The target is a PH domain-containing protein from Streptomyces.

Target sequence: MVEPEYDAGGVRIRRMLRSLTRAGHVQVRDGQLVLKTSYGSEIDSAPVDEVRISGYGMQDSALATISGTRYVLRFGLGHRAGLLNAVRTARAKAAAERGVLGG

Starting minibinder sequence: SEELYYYNLFLSGYAQAERMAKEGDKDAKAVFKMLKEVKKYAKSPKAVMKVMKVFQYYEFADDAEDEELTEEEKDEKTIAKVYKEVLNILKNN

Modelled complex:
């Protein structure tokens, strides 16, 4: 796959009070949520069905739990809503594919 | 309730930090040390809630605007501020 379905750049990603990146990426790619550093290295990833994402406070922050690891995401304006929609869409697509294939 | 929400968040965070610290993650070791003191010394669910609100605040806060600091130095300042506030809550509650 050349392009992810969703990509938000400039995302601060924090774990255990430490900043893993100040300008990383949050992507939805082929049914996976992927966290990356600013230079493209993968921090973590998991199928969207195994990820929990919730908003916090203002519209620029979210809490993401990926395989039991909790990350704090800080976005630019509008990116949280886009991420949540992309995850919802990817989950729906995965569920539809599972119903067709696993049935 | 809000107190129950934060108490469950504490239990989850404690388990996560303990697991990661035992695996040698140095970031988790610092947080786990704080959470152990919360578990040991918090006198009420309200004290736990106050502590967890401090963690949440600093997890979402902007970093200091000191461009001369490395990422690690900025994180260490944040961790120190959190620990100071946690100890104050435990002392006063």
């Amino acid at each position: 796959m050349v392009e992810p379905e969703y990509d938000a750049g400039g995302v601060r990603i924090r774990r255990m009070l430490r900043s893993l990146t100040r300008a990383g990426h949050v992507q939805v790619r082929d049914g996976q949520l992927v966290l990356k550093t600013s230079y493209g290295s993968e921090i973590d990833s998991a199928p969207v069905d195994e990820v929990r994402i919730s908003g916090y406070g203002m519209q620029d922050s979210a809490l993401a739990t990926i395989s039991g690891t909790r990350y704090v995401l800080r976005f630019g304006l509008g990116h949280r809503a886009g991420l949540l929609n992309a995850v919802r869409t990817a989950r729906a697509k995965a569920a539809a594919e599972r119903g067709v294939l696993g049935g | 309730s809000e107190e129950l929400y934060y108490y469950n968040l504490f239990l989850s965070g404690y388990a996560q930090a303990e697991r990661m610290a035992k695996e040698g993650d140095k970031d988790a070791k610092a947080v786990f040390k704080m959470l152990k003191e919360v578990k040991k010394y918090a006198k009420s669910p309200k004290a736990v809630m106050k502590v967890m609100k401090v963690f949440q605040y600093y997890e979402f806060a902007d970093d200091a605007e000191d461009e001369e600091l490395t990422e690690e130095e900025k994180d260490e300042k944040t961790i120190a501020k959190v620990y100071k506030e946690v100890l104050n809550i435990l002392k006063n509650n």

All structures and binding effects described here are computed predictions, not laboratory measurements.

## Variant 1: position 12

The first replacement is S to W at position 12, in binder helix 1, where serine only grazes target R70. The variant's predicted interaction keeps about the strength of its parent, the best design so far, so serine stays.

Tryptophan packs against R70, as binder Q16 now does, and binder E59 takes over from Q56 in hydrogen bonding to target Y56. Binder F60, however, loses a backbone hydrogen bond to target R12. The gains and losses may cancel.

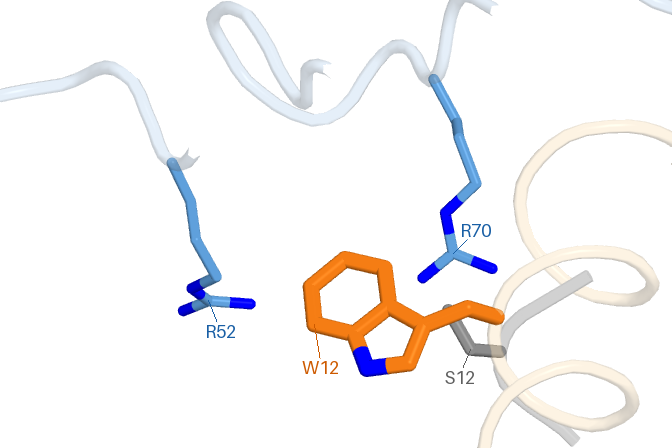
S to W at position 12 with target R52 and R70, showing the old side chain in gray, the new in orange and target residues in blue. Throughout, dashed lines are the polar contacts of just the one model drawn; the text follows the consensus of the predictions, so the two can differ.

## Variant 2: position 17

A to M at position 17 lengthens a helix 1 residue that rests against target M16. Predicted affinity is reduced, and alanine stays. No reliable bound arrangement emerges. Binder Q16, M20 and V31 also surround M16, so there may be room here only for a small side chain.

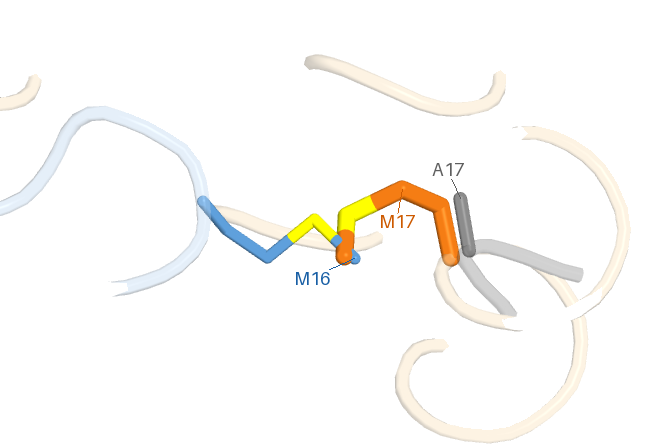
A to M at position 17, overlaid on the parent's pose beside target M16.

## Variant 3: position 59

E to Y at position 59 changes a helix 3 glutamate that lies against target V72 and makes a backbone hydrogen bond to target R14. Introduced into the parent, it produces a predicted loss in binding and is dropped. The variant's placement is uncertain, but a bulky ring could prevent the close approach that backbone bonding requires.

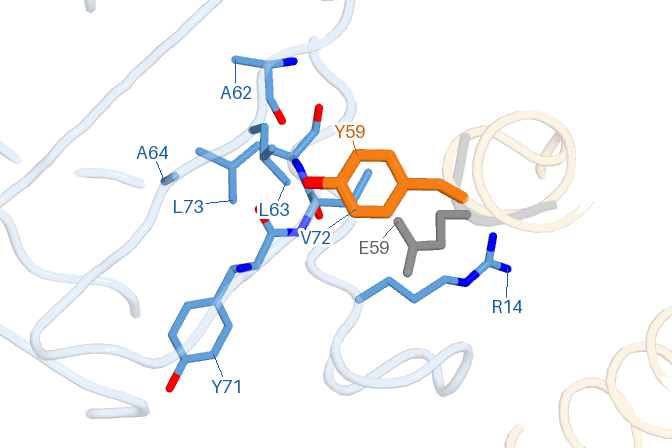
E to Y at position 59, overlaid on the parent's pose near target R14, L63 and V72.

## Variant 4: position 75

D to I at position 75 removes a helix 4 aspartate that contacts target R18 and hydrogen bonds to the backbone of target S19. The computed binding outcome against the parent is a loss, so aspartate remains. The complex is too uncertain to interpret, though isoleucine's inability to accept that hydrogen bond is a plausible cause.

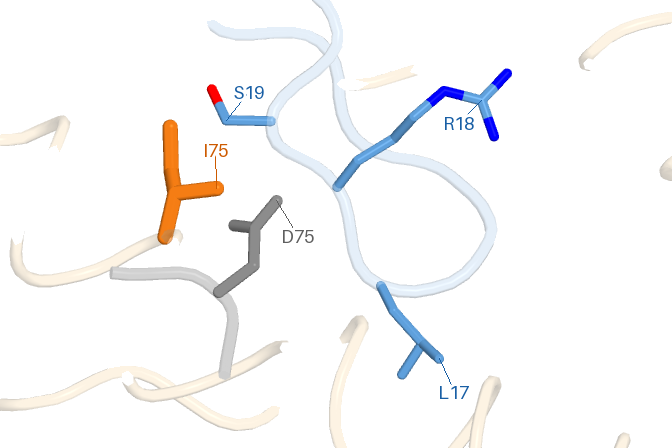
D to I at position 75, with target L17, R18 and S19.

## Variant 5: position 56

Q to E at position 56 adds a charge to a helix 3 residue that packs against target Y56 and hydrogen bonds to it. Predicted binding trails that of the parent, which is retained. The variant has no dependable pose. The two side chains are similar in shape, which points to the new charge or the missing amide donor.

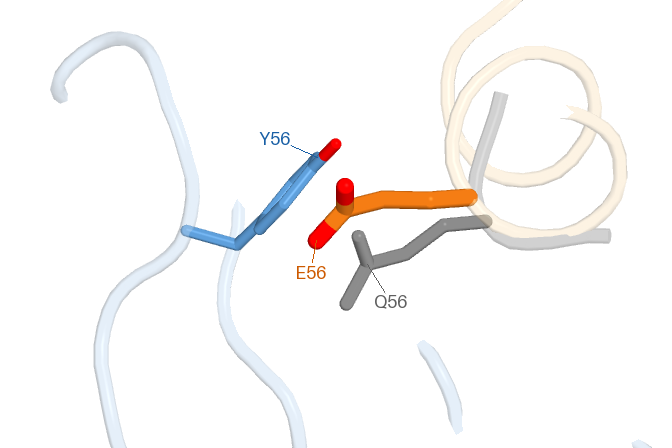
Q to E at binder position 56, overlaid on the parent's pose beside target Y56.

## Variant 6: position 79

I to V at position 79 trims a helix 4 side chain that touches target L17 and R18. The modelled interaction loses strength against the parent, and isoleucine stays. No clear binding geometry results. Valine is still hydrophobic but one carbon smaller, and may cover L17 less completely.

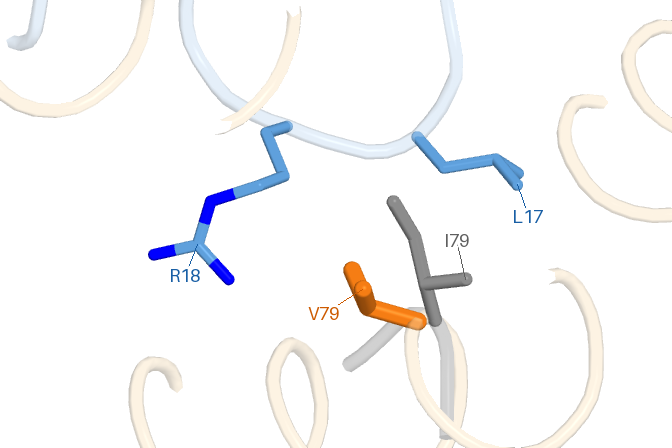
I to V at position 79, with target L17 and R18.

## Variant 7: position 82

V to F at position 82 enlarges another helix 4 residue in contact with target L17. Predicted affinity improves, and this variant becomes the parent.

Phenylalanine still meets L17, and its broad ring probably buries more of that leucine. The gain comes despite the loss of hydrogen bonds between binder Q56 and target Y56 and between the binder F60 backbone and target R12.

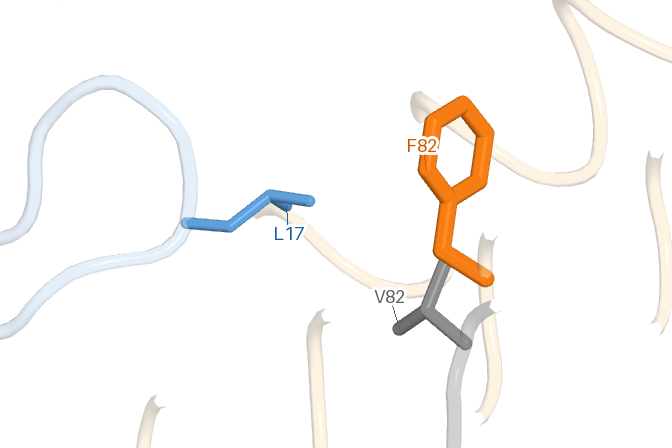
V to F at position 82, with target L17.

## Variant 8: position 63

D to W at position 63 alters the loop after helix 3, where aspartate forms salt bridges with target R12 and R14. In the parent, it produces essentially no net change in predicted binding and is not adopted.

Tryptophan finds no lasting contact with the target. Binder D62 picks up the salt bridge to R12, however, and binder L9 meets target Y56, which may compensate.

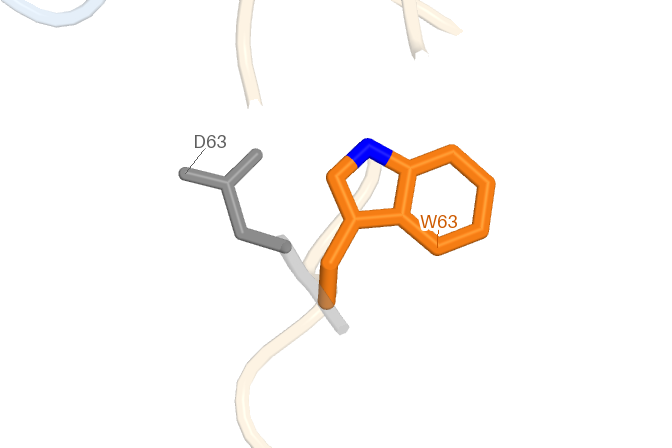
D to W at position 63, with the parent binder overlaid on the variant's pose.

## Variant 9: position 16

Q to T at position 16 shortens a helix 1 residue lying against target M16 and T69. Compared with the parent, the predicted outcome is a large loss of binding, and glutamine stays. The variant cannot be placed reliably. Threonine may fall short of these partners, and its branching near the backbone is less suited to a helix.

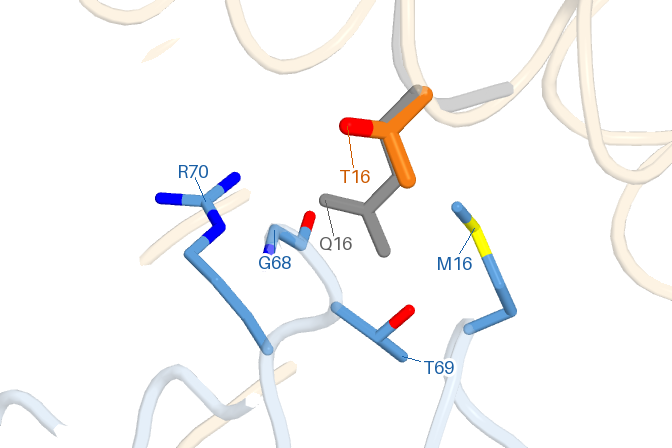
Q to T at position 16, overlaid on the parent's pose near target M16, T69 and R70.

## Variant 10: position 62

D to L at position 62 replaces the loop aspartate that pairs with target R74. Modelled binding falls far behind that of the parent, so the replacement is discarded. There is no trustworthy pose to inspect, but leucine cannot form the salt bridge and would present a nonpolar group to a charged patch.

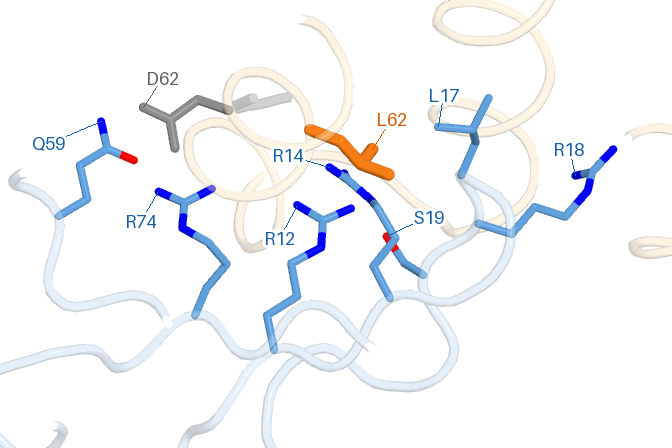
D to L at position 62, overlaid on the parent's pose near target R12, R14 and R74.

## Variant 11: position 60

F to L at position 60 changes a helix 3 residue that sits against target Y56 and V72, with a backbone hydrogen bond to target R74. The predicted interaction gains greatly in strength over the parent. L60 is carried forward along with F82.

Leucine keeps the R74 bond and packs against target Y56 and M58. Binder L9 also gains contact with Y56 and a backbone hydrogen bond to target R70. The smaller hydrophobic side chain may let the whole binder settle more closely.

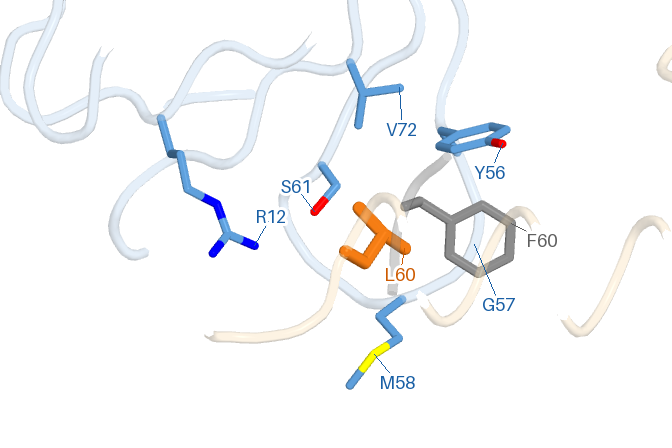
F to L at position 60, with target residues including Y56, M58 and V72.

## Variant 12: position 63

D to Y at position 63 removes an aspartate that now forms salt bridges with target R12, R14 and R22. Predicted affinity is sharply reduced, and aspartate stays.

The bound arrangement is unresolved. Lost charge alone cannot explain the result, since tryptophan was tolerated here in the earlier parent. The L60 parent may depend more on this aspartate, but side chain and parent both differ between the tests.

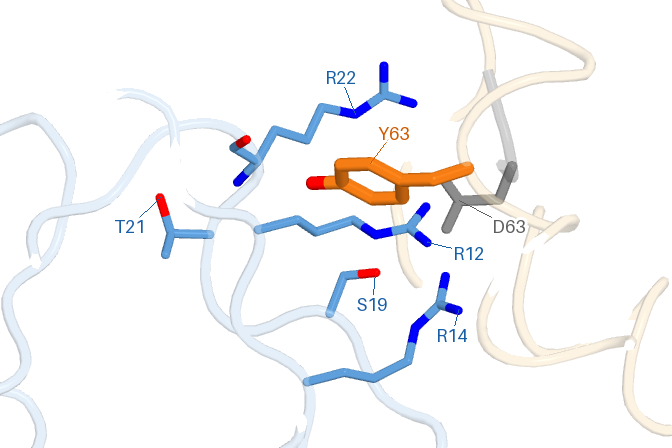
D to Y at position 63, overlaid on the parent's pose near target R12, R14 and R22.

## Variant 13: position 59

E to F at position 59 replaces a glutamate that now touches target Y56 and V72, hydrogen bonds to Y56 and retains its backbone bond to target R14. It produces a large loss in computed binding, leaving the parent in place. No convincing complex emerges. As with tyrosine, the ring may fit poorly where a flexible, polar side chain sits.

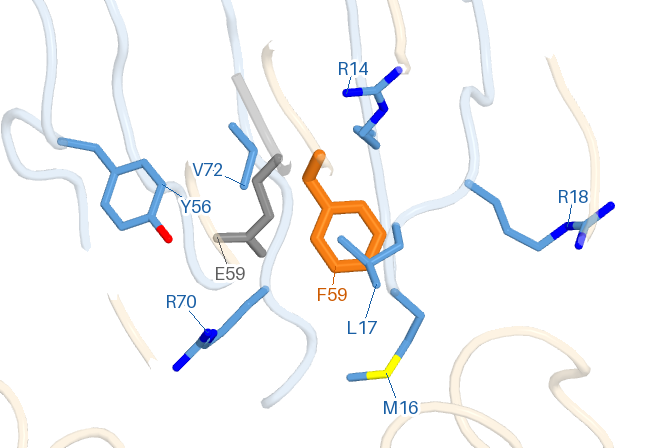
E to F at position 59, overlaid on the parent's pose near target R14, Y56 and V72.

## Variant 14: position 56

Q to E at position 56 returns in a parent whose glutamine rests against target Y56 and G57. The predicted outcome is a large loss of binding, and glutamine stays. The pose is again uncertain. Because this parent lacks the glutamine's hydrogen bond to Y56, the cost of partly burying a charge better explains both results.

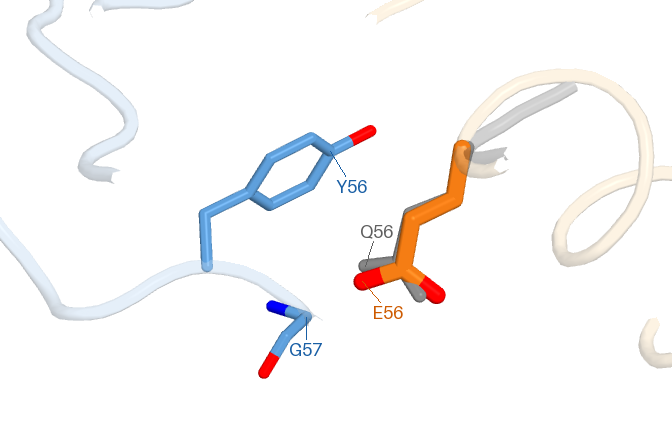
Q to E at binder position 56, overlaid on the parent's pose beside target Y56 and G57.

## Variant 15: position 79

I to E at position 79 puts an acid where isoleucine covers target L17. Predicted binding trails the parent's by a wide margin, so isoleucine is kept.

Glutamate forms a salt bridge with target R18 but gives up L17. Backbone hydrogen bonds from binder E59 and L60 to target R14 and R74, respectively, also disappear. The new charge pair apparently cannot make up for the lost packing and backbone bonds.

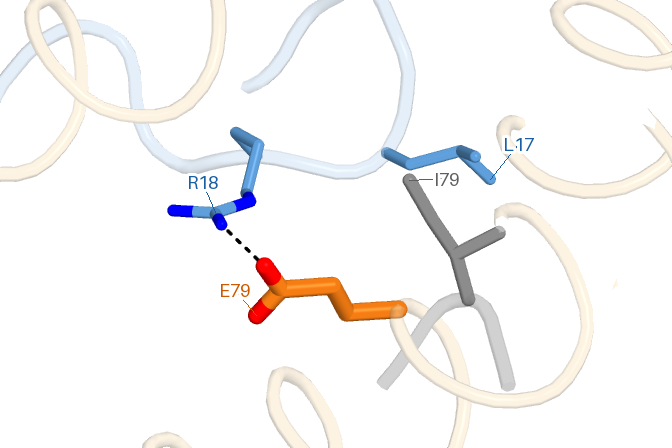
I to E at position 79, with target L17 and R18.

## Variant 16: position 27

D to A at position 27 removes a helix 2 carboxylate that forms a salt bridge with target R18. The modelled interaction gains strength over the parent, and A27 joins L60 and F82.

Alanine only brushes target M16, while binder E59 gains contact with target L17. These contacts do not clearly explain the gain. Alanine's preference for helices may help, and an exposed salt bridge is often worth little.

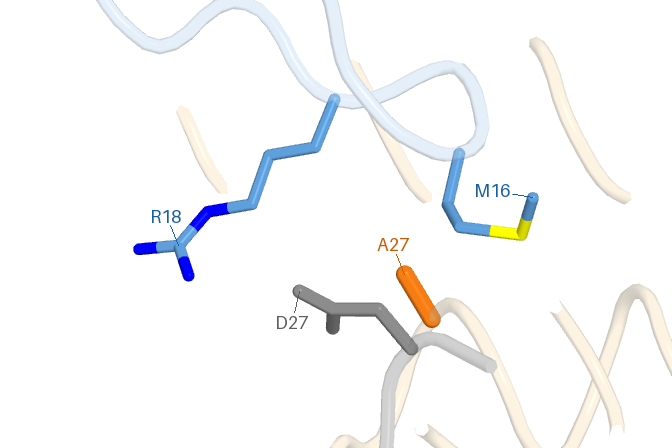
D to A at position 27, with target M16 and R18.

## Variant 17: position 62

D to Q at position 62 exchanges the charged partner of target R74 for a neutral amide. Expected affinity is reduced, and aspartate stays.

Glutamine makes only glancing contact with target R12 and R74, and binder L60 loses contact with target M58. Together with the leucine result, this suggests that the position needs negative charge and that polarity alone is insufficient.

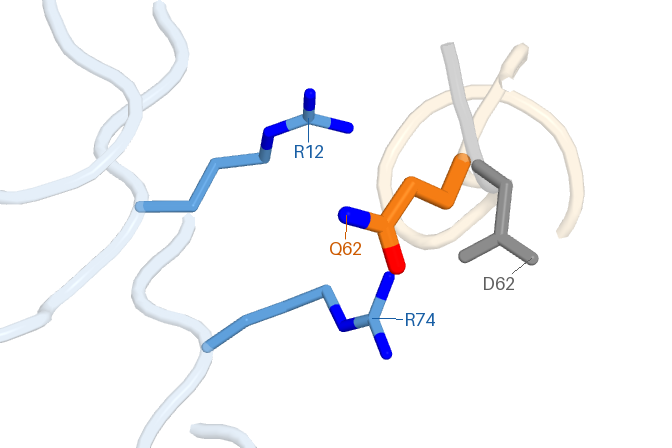
D to Q at position 62, with target R12 and R74.

## Variant 18: position 25

D to E at position 25 lengthens a loop residue that forms a salt bridge with target R15. Introduced into the parent, it produces a large predicted loss in binding and is not kept. The variant has no reliable placement. Since charge is conserved, aspartate's shorter reach or its influence on loop shape probably matters.

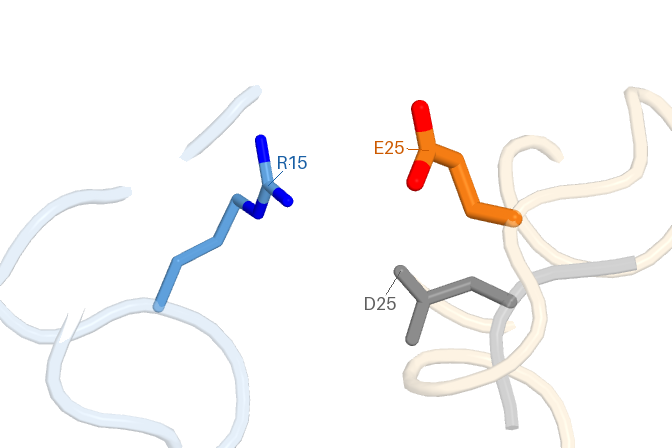
D to E at position 25, overlaid on the parent's pose beside target R15.

## Variant 19: position 16

Q to D at position 16 changes a glutamine that now contacts target M16, T69 and R70 and hydrogen bonds to the R70 backbone. The computed outcome against the parent is a large loss of binding, so glutamine remains. The new contacts cannot be established. Like threonine, aspartate is probably too short to span this surface, and it lacks the amide donor.

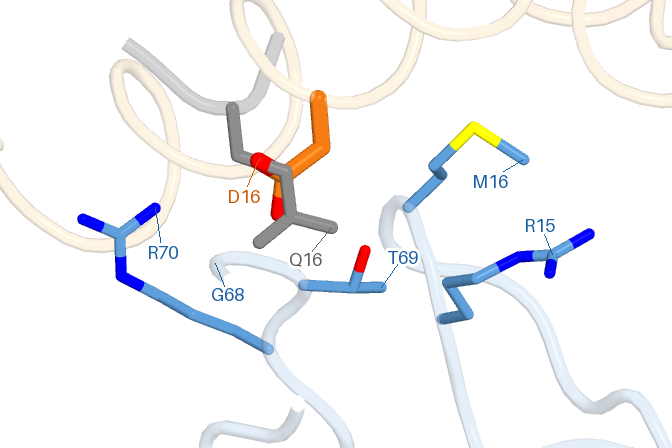
Q to D at position 16, with target residues including M16, T69 and R70.

## The best design and the target's preferences

The best design carries V to F at position 82, F to L at position 60 and D to A at position 27. Its predicted binding is far better than that of the starting design, and its interface is modelled with confidence.

Final sequence: SEELYYYNLFLSGYAQAERMAKEGDKAAKAVFKMLKEVKKYAKSPKAVMKVMKVFQYYELADDAEDEELTEEEKDEKTIAKFYKEVLNILKNN

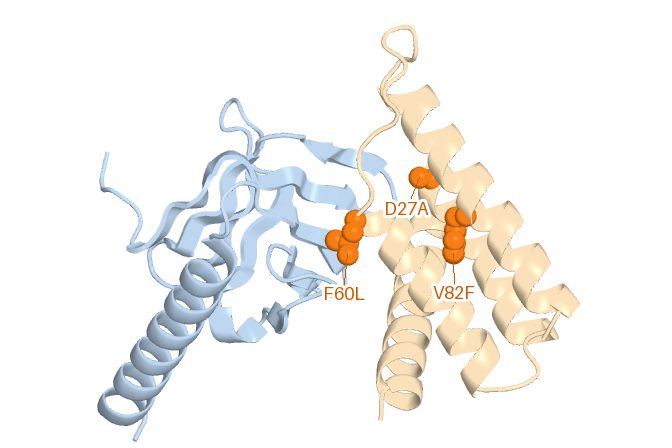
The whole final complex, with the target in pale blue, the binder in pale orange and side chains that differ from the start as orange spheres.

The predictions favor snug hydrophobic cover for target M16 and L17. Around L17, that means isoleucine at binder position 79 and phenylalanine at 82, with valine less suitable at either. Around M16, it means a small alanine at 17 and a long, neutral glutamine at 16. Nearby, alanine is preferred to aspartate at 27.

Binder residues 58 to 61 supply backbone hydrogen bonds to target R12, R14 and R74. In and beside this stretch, the predictions favor neutral glutamine at 56, glutamate at 59 and leucine at 60. The aromatic rings examined at 59 and 60 fare worse.

The target's arginines are best met by precisely placed aspartates: binder D25 for R15, D62 for R74 and D75 for R18. Binder D63, facing target R14 and R22, is also worth keeping, although its evidence is mixed. The predictions argue against lengthening the acid at 25, neutralizing it at 62 or shortening the side chain at 16. They also disfavor adding acids at the packing positions 16, 56 and 79, however positively charged the surrounding target surface is.